The target was a cupin domain protein from Planctomycetia, and the sequence used may represent just one domain of it. The binding site ran across a face of strands, where hydrophobic side chains lay among lysines, and onto the neighbouring loops.

Target sequence: MSEHNFQIRQLSDELQPPESGKQNVVLTDDDNTKVVLFAFAAGDGLKEHVAPLPAIIQIIKGEAELTVGEETVAGKPGTWIQMAAKTPHSIKASTPLVMLLTLLK

The binder was a nanobody, starting from this sequence: EVQLVESGGGVVQPGGSLRLSCAASGSTISNYNMYWYRQAAGIERELIATILNDGDTWYVDSVKGRFTISRDNSENTMYLQMNSLRAEDTGLYYCAANKGDPDDYGEYWGQGTLVTVSS

Structure prediction before any mutation:
């Protein structure tokens, strides 16, 4: 139960895609940000929805088809998406997928 | 976990109105973002309206001004008021929910209620 003024993580070591479904780990949840690492089995993801906060999505490992607003994106490692609050979006893993979600408070 | 059951679908003439209900059990809906989707035959499911846990709403352009999403926390029920219905509004209507908290693994869906708009 220590508080630190920093964290250092190797994201590829933190979470492995499950055989089916999805998992996540909350890395940070403070007054300014919430950062969550997601892992999806191929074929899983998040159905289209909106979130109340601005968000950044980064693909860490694997491939996905994403929708953001009216855009369709072929996601791969290094894909970076910044979106305003209430932007419709979806994610469907094409392969086992790891992605980082940052919510800005 | 929350379980969702839609109701209120039916057959209506163009220009008519329907009110769909999405009754929830297992949790209070005030903690969830709630959604209406529709699916016409041969088309992928389309998000049409959202009510966020803070009460803010969003609508796809094709329904703005005609549809109103709302919720009644005392009845643990979300509604979609659909006015000025058109033939293209025909489809299976689903309610869905998630928490705004990314730790919530569940995406919850109802089974759907059919709306048919025809003469």
């Amino acid at each position: 139960m220590s508080e630190h003024n920093f964290q250092i993580r190797q994201l590829s070591d933190e979470l492995q895609p499950p055989e089916s479904g999805k998992q996540n780990v909350v890395l940070t949840d403070d007054d300014n940000t919430k950062v969550v690492l997601f892992a999806f089995a191929a074929g899983d993801g998040l159905k289209e929805h909106v979130a109340p906060l601005p968000a950044i999505i980064q693909i860490i490992k694997g491939e996905a088809e994403l929708t953001v607003g009216e855009e369709t994106v072929a996601g791969k490692p290094g894909t970076w998406i910044q979106m305003a609050a209430k932007t419709p979006h979806s994610i469907k893993a094409s392969t086992p997928l790891v992605m980082l979600l940052t919510l800005l408070k | 976990e929350v379980q969702l059951v839609e109701s209120g679908g039916g057959v209506v003439q163009p220009g008519g109105s329907l009110r769909l209900s999405c009754a929830a059990s297992g949790s209070t809906i005030s903690n969830y973002n709630m959604y209406w989707y529709r699916q016409a035959a041969g088309i992928e499911r389309e998000l049409i309206a959202t009510i966020l846990n803070d009460g803010d709403t969003w609508y796809v352009d094709s329904v703005k001004g005609r549809f109103t999403i709302s919720r009644d926390n005392s009845e643990n029920t979300m509604y979609l008021q659909m006015n000025s219905l058109r033939a293209e509004d025909t489809g299976l209507y689903y309610c869905a929910a998630n928490k705004g908290d990314p730790d919530d693994y569940g995406e919850y869906w109802g089974q759907g209620t059919l709306v048919t708009v025809s003469s």

No experiments informed this work: structures and binding effects alike were predicted by computation. Residues were numbered sequentially along each chain, without an antibody numbering scheme.

In the starting model, the binder's CDR3 lay against the target's strands at Val26, Lys34, Leu101 and Leu103, while CDR1, CDR2 and the framework met the target's loops around Glu48 to Pro52, Lys86 and Pro88. Each variant made one substitution in the working design, the best nanobody up to that point, and was compared with it.

Changing tyrosine 105 to threonine, in CDR3, was predicted to improve binding. The tyrosine had only grazed the target's Lys22 and Asn24, whereas threonine settled against Lys22, suggesting that it fitted beside the lysine more easily than the ring did. Thr105 entered the working design.

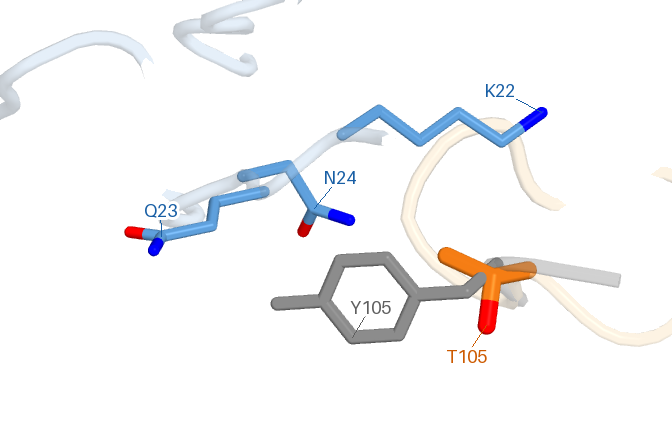
Tyrosine 105 (gray, the old side chain) to threonine (orange, the new one), with target residues Lys22, Gln23 and Asn24 in blue. In every panel, a dashed line is a polar contact in that particular model; only those that persist from model to model count as bonds in the text.

Taking glycine 106 to aspartate, next along CDR3, gave higher predicted affinity and was kept. Neither residue held a steady contact with the target. Elsewhere, the binder's Trp58 gained packing against target Lys86 and a hydrogen bond to its backbone, while the binder's Pro102 lost touch with target Phe38. The effect may have been indirect, since nothing local explained it.

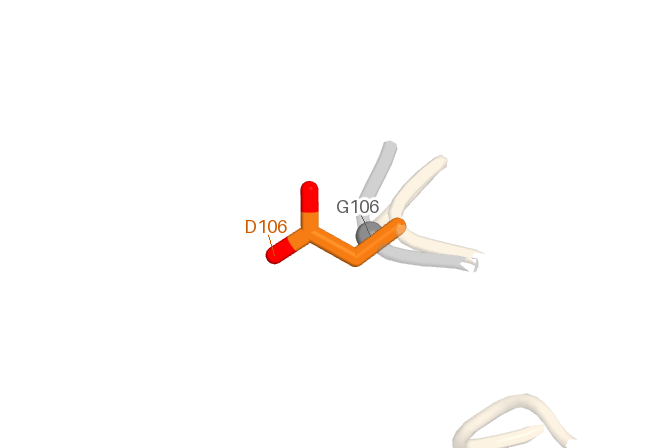
Glycine 106 to aspartate, with no target residue near enough to draw.

In CDR2, threonine 50 to leucine made predicted binding far weaker. Threonine had rested on the target's Val50, and with leucine the nanobody could not be placed reliably. Perhaps the larger side chain lacked room. Thr50 stayed.

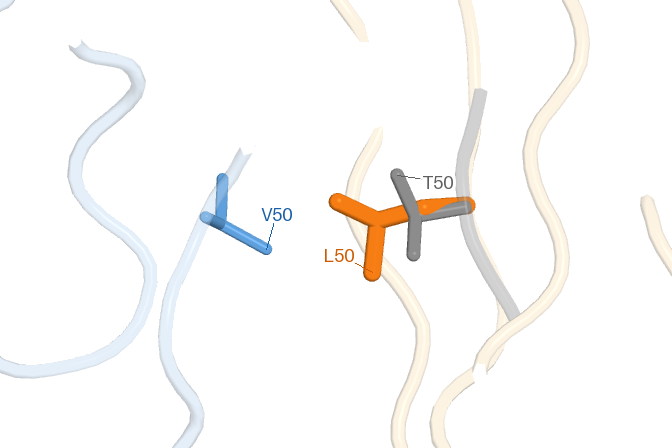
Threonine 50 to leucine, beside target Val50.

Changing aspartate 103 to threonine, in CDR3, left predicted affinity about the same. Aspartate had touched the target's Val26 and formed a salt bridge with Lys34. Threonine preserved a backbone hydrogen bond to target Asn24 and instead packed against Asn24 and Val36, while the binder's Tyr35 gained contact with target His49. The gains may have offset the losses, and Asp103 remained.

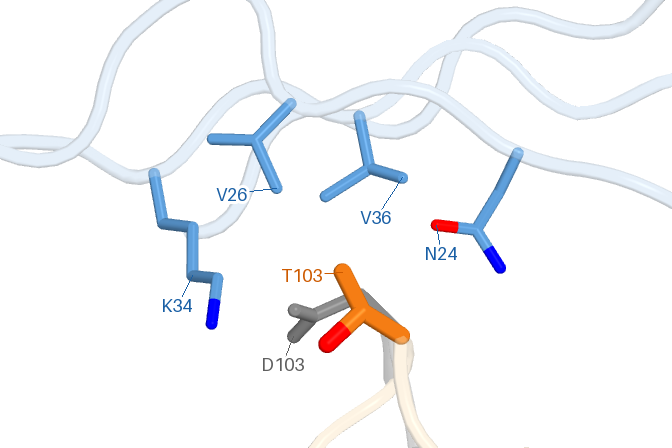
Aspartate 103 to threonine, among target Asn24, Val26, Lys34 and Val36.

Shortening leucine 52 to valine, in CDR2, was predicted to impair binding severely and was not kept. Leucine had lain against the target's Pro52, and the variant yielded no trustworthy arrangement of the complex. Valine, though also hydrophobic, may have been too short to reach the proline ring.

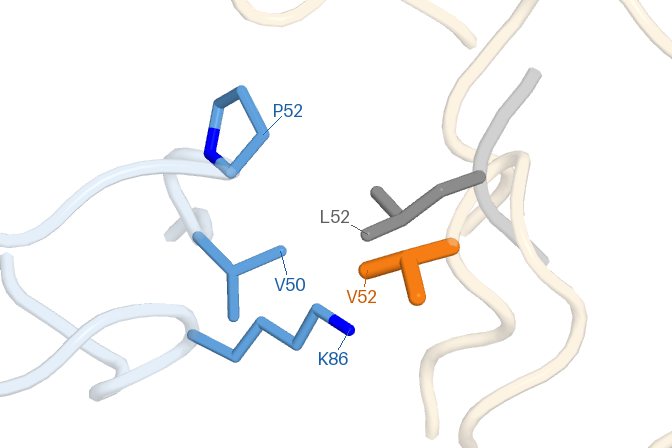
Leucine 52 to valine, near target Val50, Pro52 and Lys86.

With aspartate 103 to tyrosine, predicted affinity was much lower, so aspartate stayed. Its contacts with target Asn24, Val26 and Lys34 gave way to an uncertain binding position. A bulky ring was probably hard to accommodate against these strands.

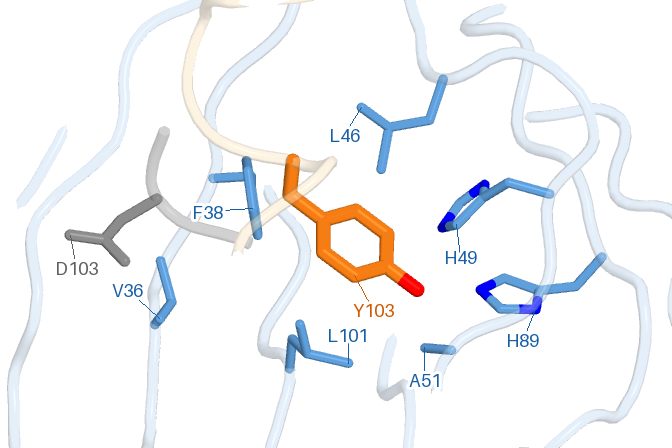
Aspartate 103 to tyrosine, overlaid on the earlier design's pose, with target residues including Val36, Phe38, Leu46 and His49.

Changing leucine 52 to glycine greatly weakened predicted binding. It removed the side chain that had met target Pro52, and no dependable complex emerged. Together with valine, this suggested that the position needed leucine's hydrophobic reach, and Leu52 was retained.

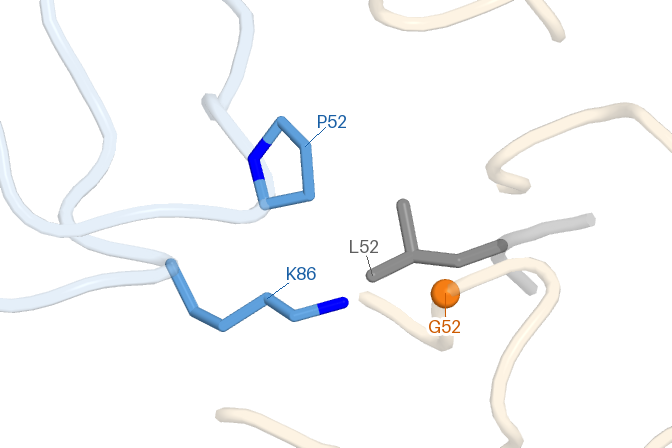
Leucine 52 to glycine, near target Pro52 and Lys86.

In CDR3, glutamate 107 to aspartate strengthened predicted binding. Glutamate had merely brushed the target's Lys47, while aspartate packed against it and formed a salt bridge, so the shorter side chain apparently placed the same charge better. The binder's Pro102 and Thr105 also gained contacts with target Val36 and Leu46, respectively, although its Asp103 lost the backbone hydrogen bond to target Asn24. Asp107 was carried forward.

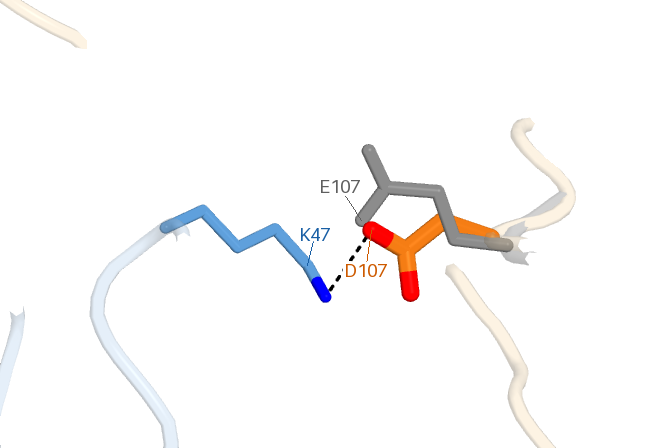
Glutamate 107 to aspartate, beside target Lys47.

Switching tryptophan 58 to isoleucine, in CDR2, sharply lowered predicted affinity. The broad ring had covered the target's Val50, Lys86 and Pro88, a span that isoleucine probably could not match. The variant's placement was unreliable, and Trp58 stayed.

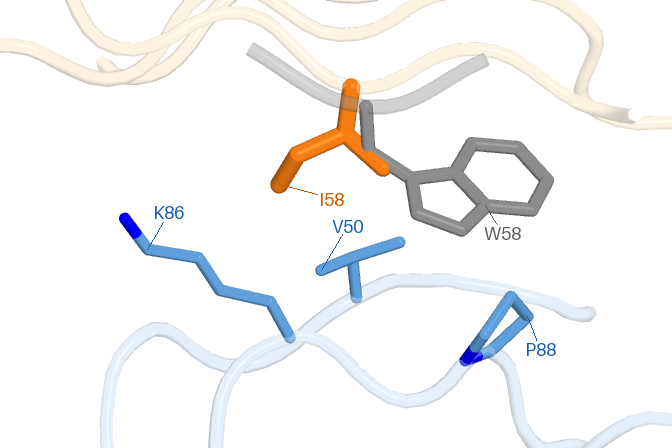
Tryptophan 58 to isoleucine, with target Val50, Lys86 and Pro88.

Threonine 50 to isoleucine was predicted to impair binding greatly and was set aside. Threonine had contacted target Val50, but the variant had no well-defined position on the target. Isoleucine kept threonine's branching yet fared like leucine, pointing to a need for small size, the hydroxyl group, or both.

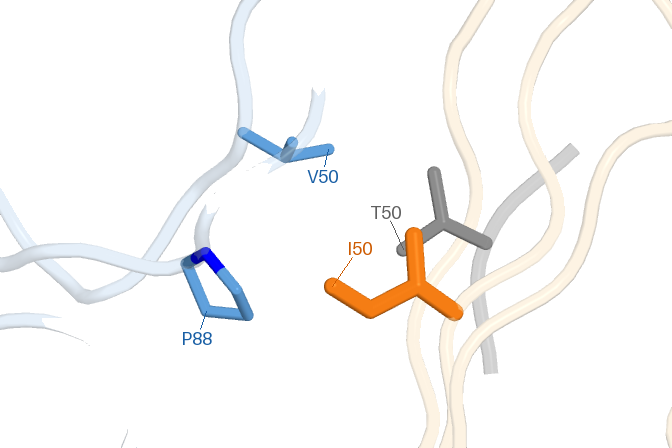
Threonine 50 to isoleucine, near target Val50 and Pro88.

In CDR1, tyrosine 35 to leucine gave much weaker predicted binding. Tyrosine had leaned on the target's His49, and leucine produced no convincing complex. A flat aromatic ring may have suited the histidine better than a branched aliphatic group. The working design kept Tyr35.

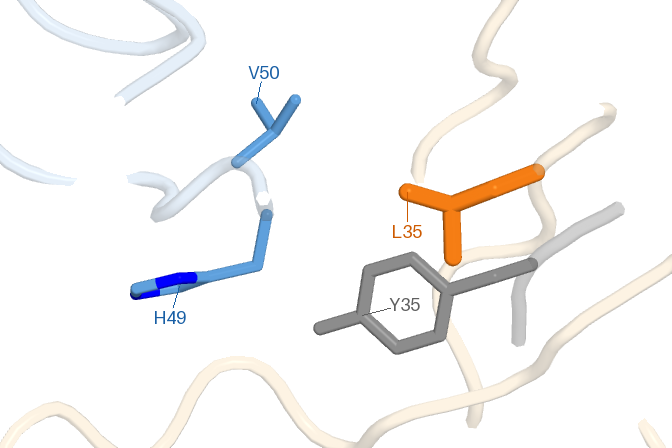
Tyrosine 35 to leucine, beside target His49 and Val50.

Changing aspartate 101 to glycine, in CDR3, left predicted affinity far lower and was not adopted. It removed the carboxylate that had paired with target Lys34, and the nanobody's position became uncertain. The lost salt bridge or a more flexible loop could have been responsible.

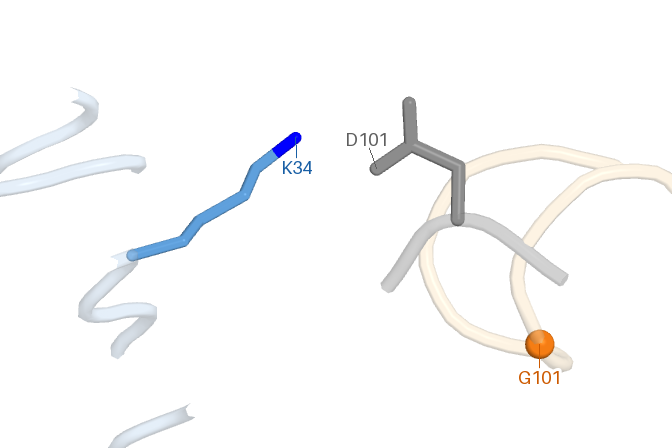
Aspartate 101 to glycine, overlaid on the earlier design's pose, with target Lys34.

Lengthening aspartate 103 to glutamate was predicted to improve binding. Glutamate maintained the contact with target Val26 and the salt bridge with Lys34, and its backbone regained the hydrogen bond to Asn24, though the binder's Pro102 lost contact with target Val36. The extra methylene may have let the charge reach the lysine while the backbone sat more comfortably. Glu103 joined the working design.

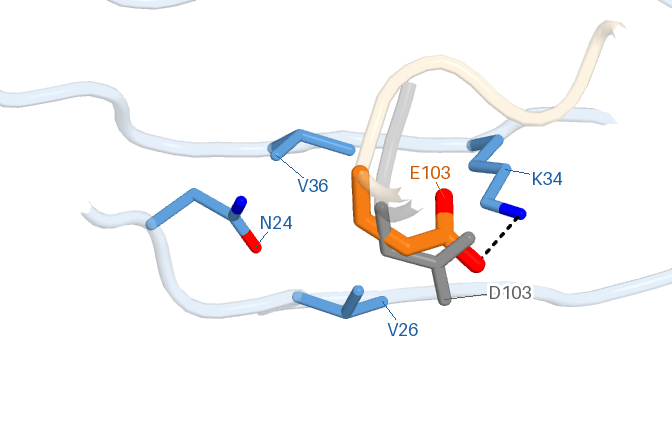
Aspartate 103 to glutamate, among target Asn24, Val26, Lys34 and Val36.

Taking glutamate 103 to isoleucine made predicted binding far weaker. Isoleucine touched target Asn24 and Val26 but lost both the salt bridge and the backbone hydrogen bond, and a new hydrogen bond from the binder's Thr105 to target Lys22 evidently did not compensate. Since threonine had been tolerated here without a salt bridge, polarity and backbone fit seemed to matter as well as charge. Glu103 stayed.

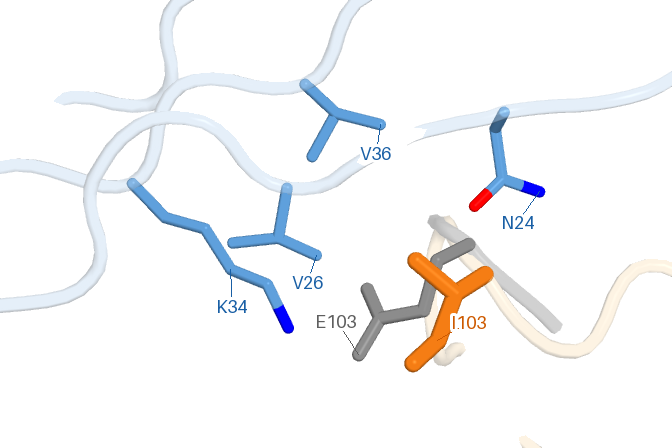
Glutamate 103 to isoleucine, among target Asn24, Val26, Lys34 and Val36.

Proline 102 to serine, in CDR3, was predicted to impair binding heavily and was not kept. Proline had nestled against the target's Lys34, Leu101 and Leu103, whereas serine scarcely reached Lys34, and the nanobody shifted. Its Glu103 left target Asn24, Val26 and Lys34 to pack and hydrogen-bond with His49, and its Tyr35 gained a hydrogen bond to the backbone of target Val50. Proline probably both covered the hydrophobic patch and held the loop in shape.

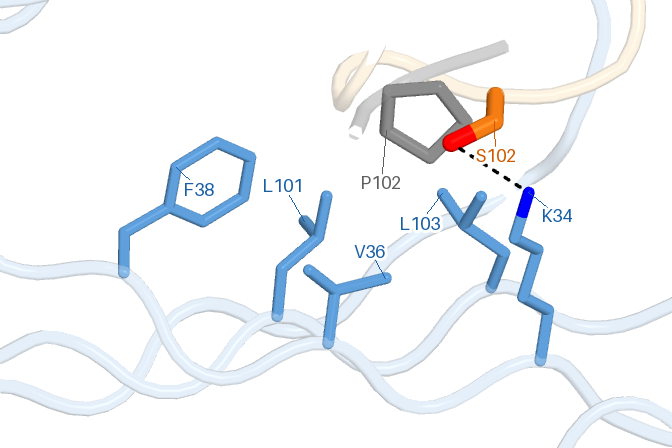
Proline 102 to serine, with target Lys34, Val36, Phe38, Leu101 and Leu103.

Changing threonine 105 to leucine left predicted binding essentially unchanged, so threonine remained. Leucine still met target Lys22 and also reached Gln23 and Phe38. The position apparently had spare room, but the added contacts brought no predicted benefit.

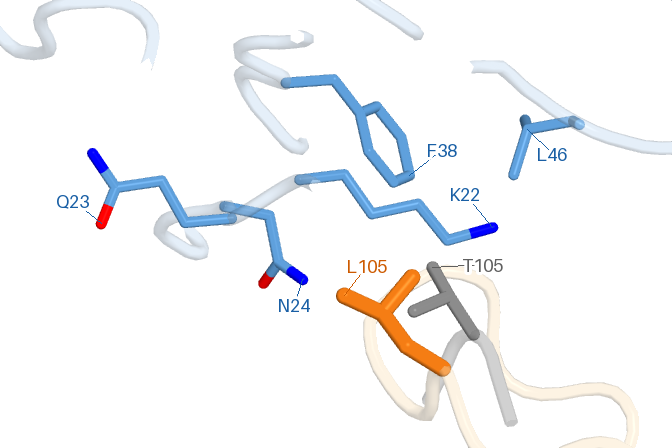
Threonine 105 to leucine, with target Lys22, Gln23, Asn24, Phe38 and Leu46.

Tryptophan 58 to isoleucine, now tried in the design carrying Glu103, gave much lower predicted affinity and was set aside. Tryptophan had spanned target Val50 and Pro88, while isoleucine touched Val50 and Lys86. The binder's Thr57 also lost its backbone hydrogen bond to target Lys86. This supported the idea that the broad ring reached target Pro88 and helped seat CDR2.

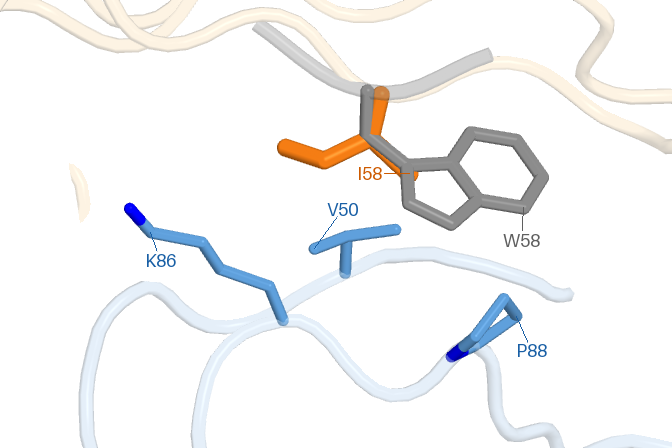
Tryptophan 58 to isoleucine, near target Val50, Lys86 and Pro88.

The best design overall combined Glu103, Thr105, Asp106 and Asp107, all in CDR3. Its predicted binding was far stronger than that of the starting nanobody, although confidence in the modelled interface was only moderate.

Its sequence was: EVQLVESGGGVVQPGGSLRLSCAASGSTISNYNMYWYRQAAGIERELIATILNDGDTWYVDSVKGRFTISRDNSENTMYLQMNSLRAEDTGLYYCAANKGDPEDTDDYWGQGTLVTVSS

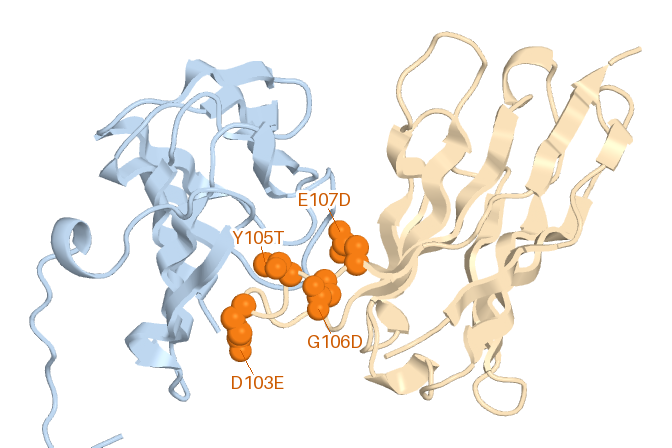
The whole final complex, with the target pale blue, the binder pale orange and side chains that differ from the start as orange spheres.

Against the target's strands, the predictions favored a rigid proline at binder position 102, flanked by aspartate at 101 and glutamate at 103 near target Lys34. Further along CDR3, they favored threonine or leucine at 105 against target Lys22, aspartate at 107 to pair with target Lys47 and, for unclear reasons, aspartate at 106.

Against the target's loops, they favored the binder's aromatic Tyr35 near His49, its small, polar Thr50 on Val50, its hydrophobic Leu52 reaching Pro52, and its broad Trp58 across Val50 and Pro88. The binder substitutions to avoid, by these predictions, were larger hydrophobic residues at 50, shorter side chains at 52, aliphatic replacements for the rings at 35 and 58, glycine at 101, serine at 102, and tyrosine or isoleucine at 103.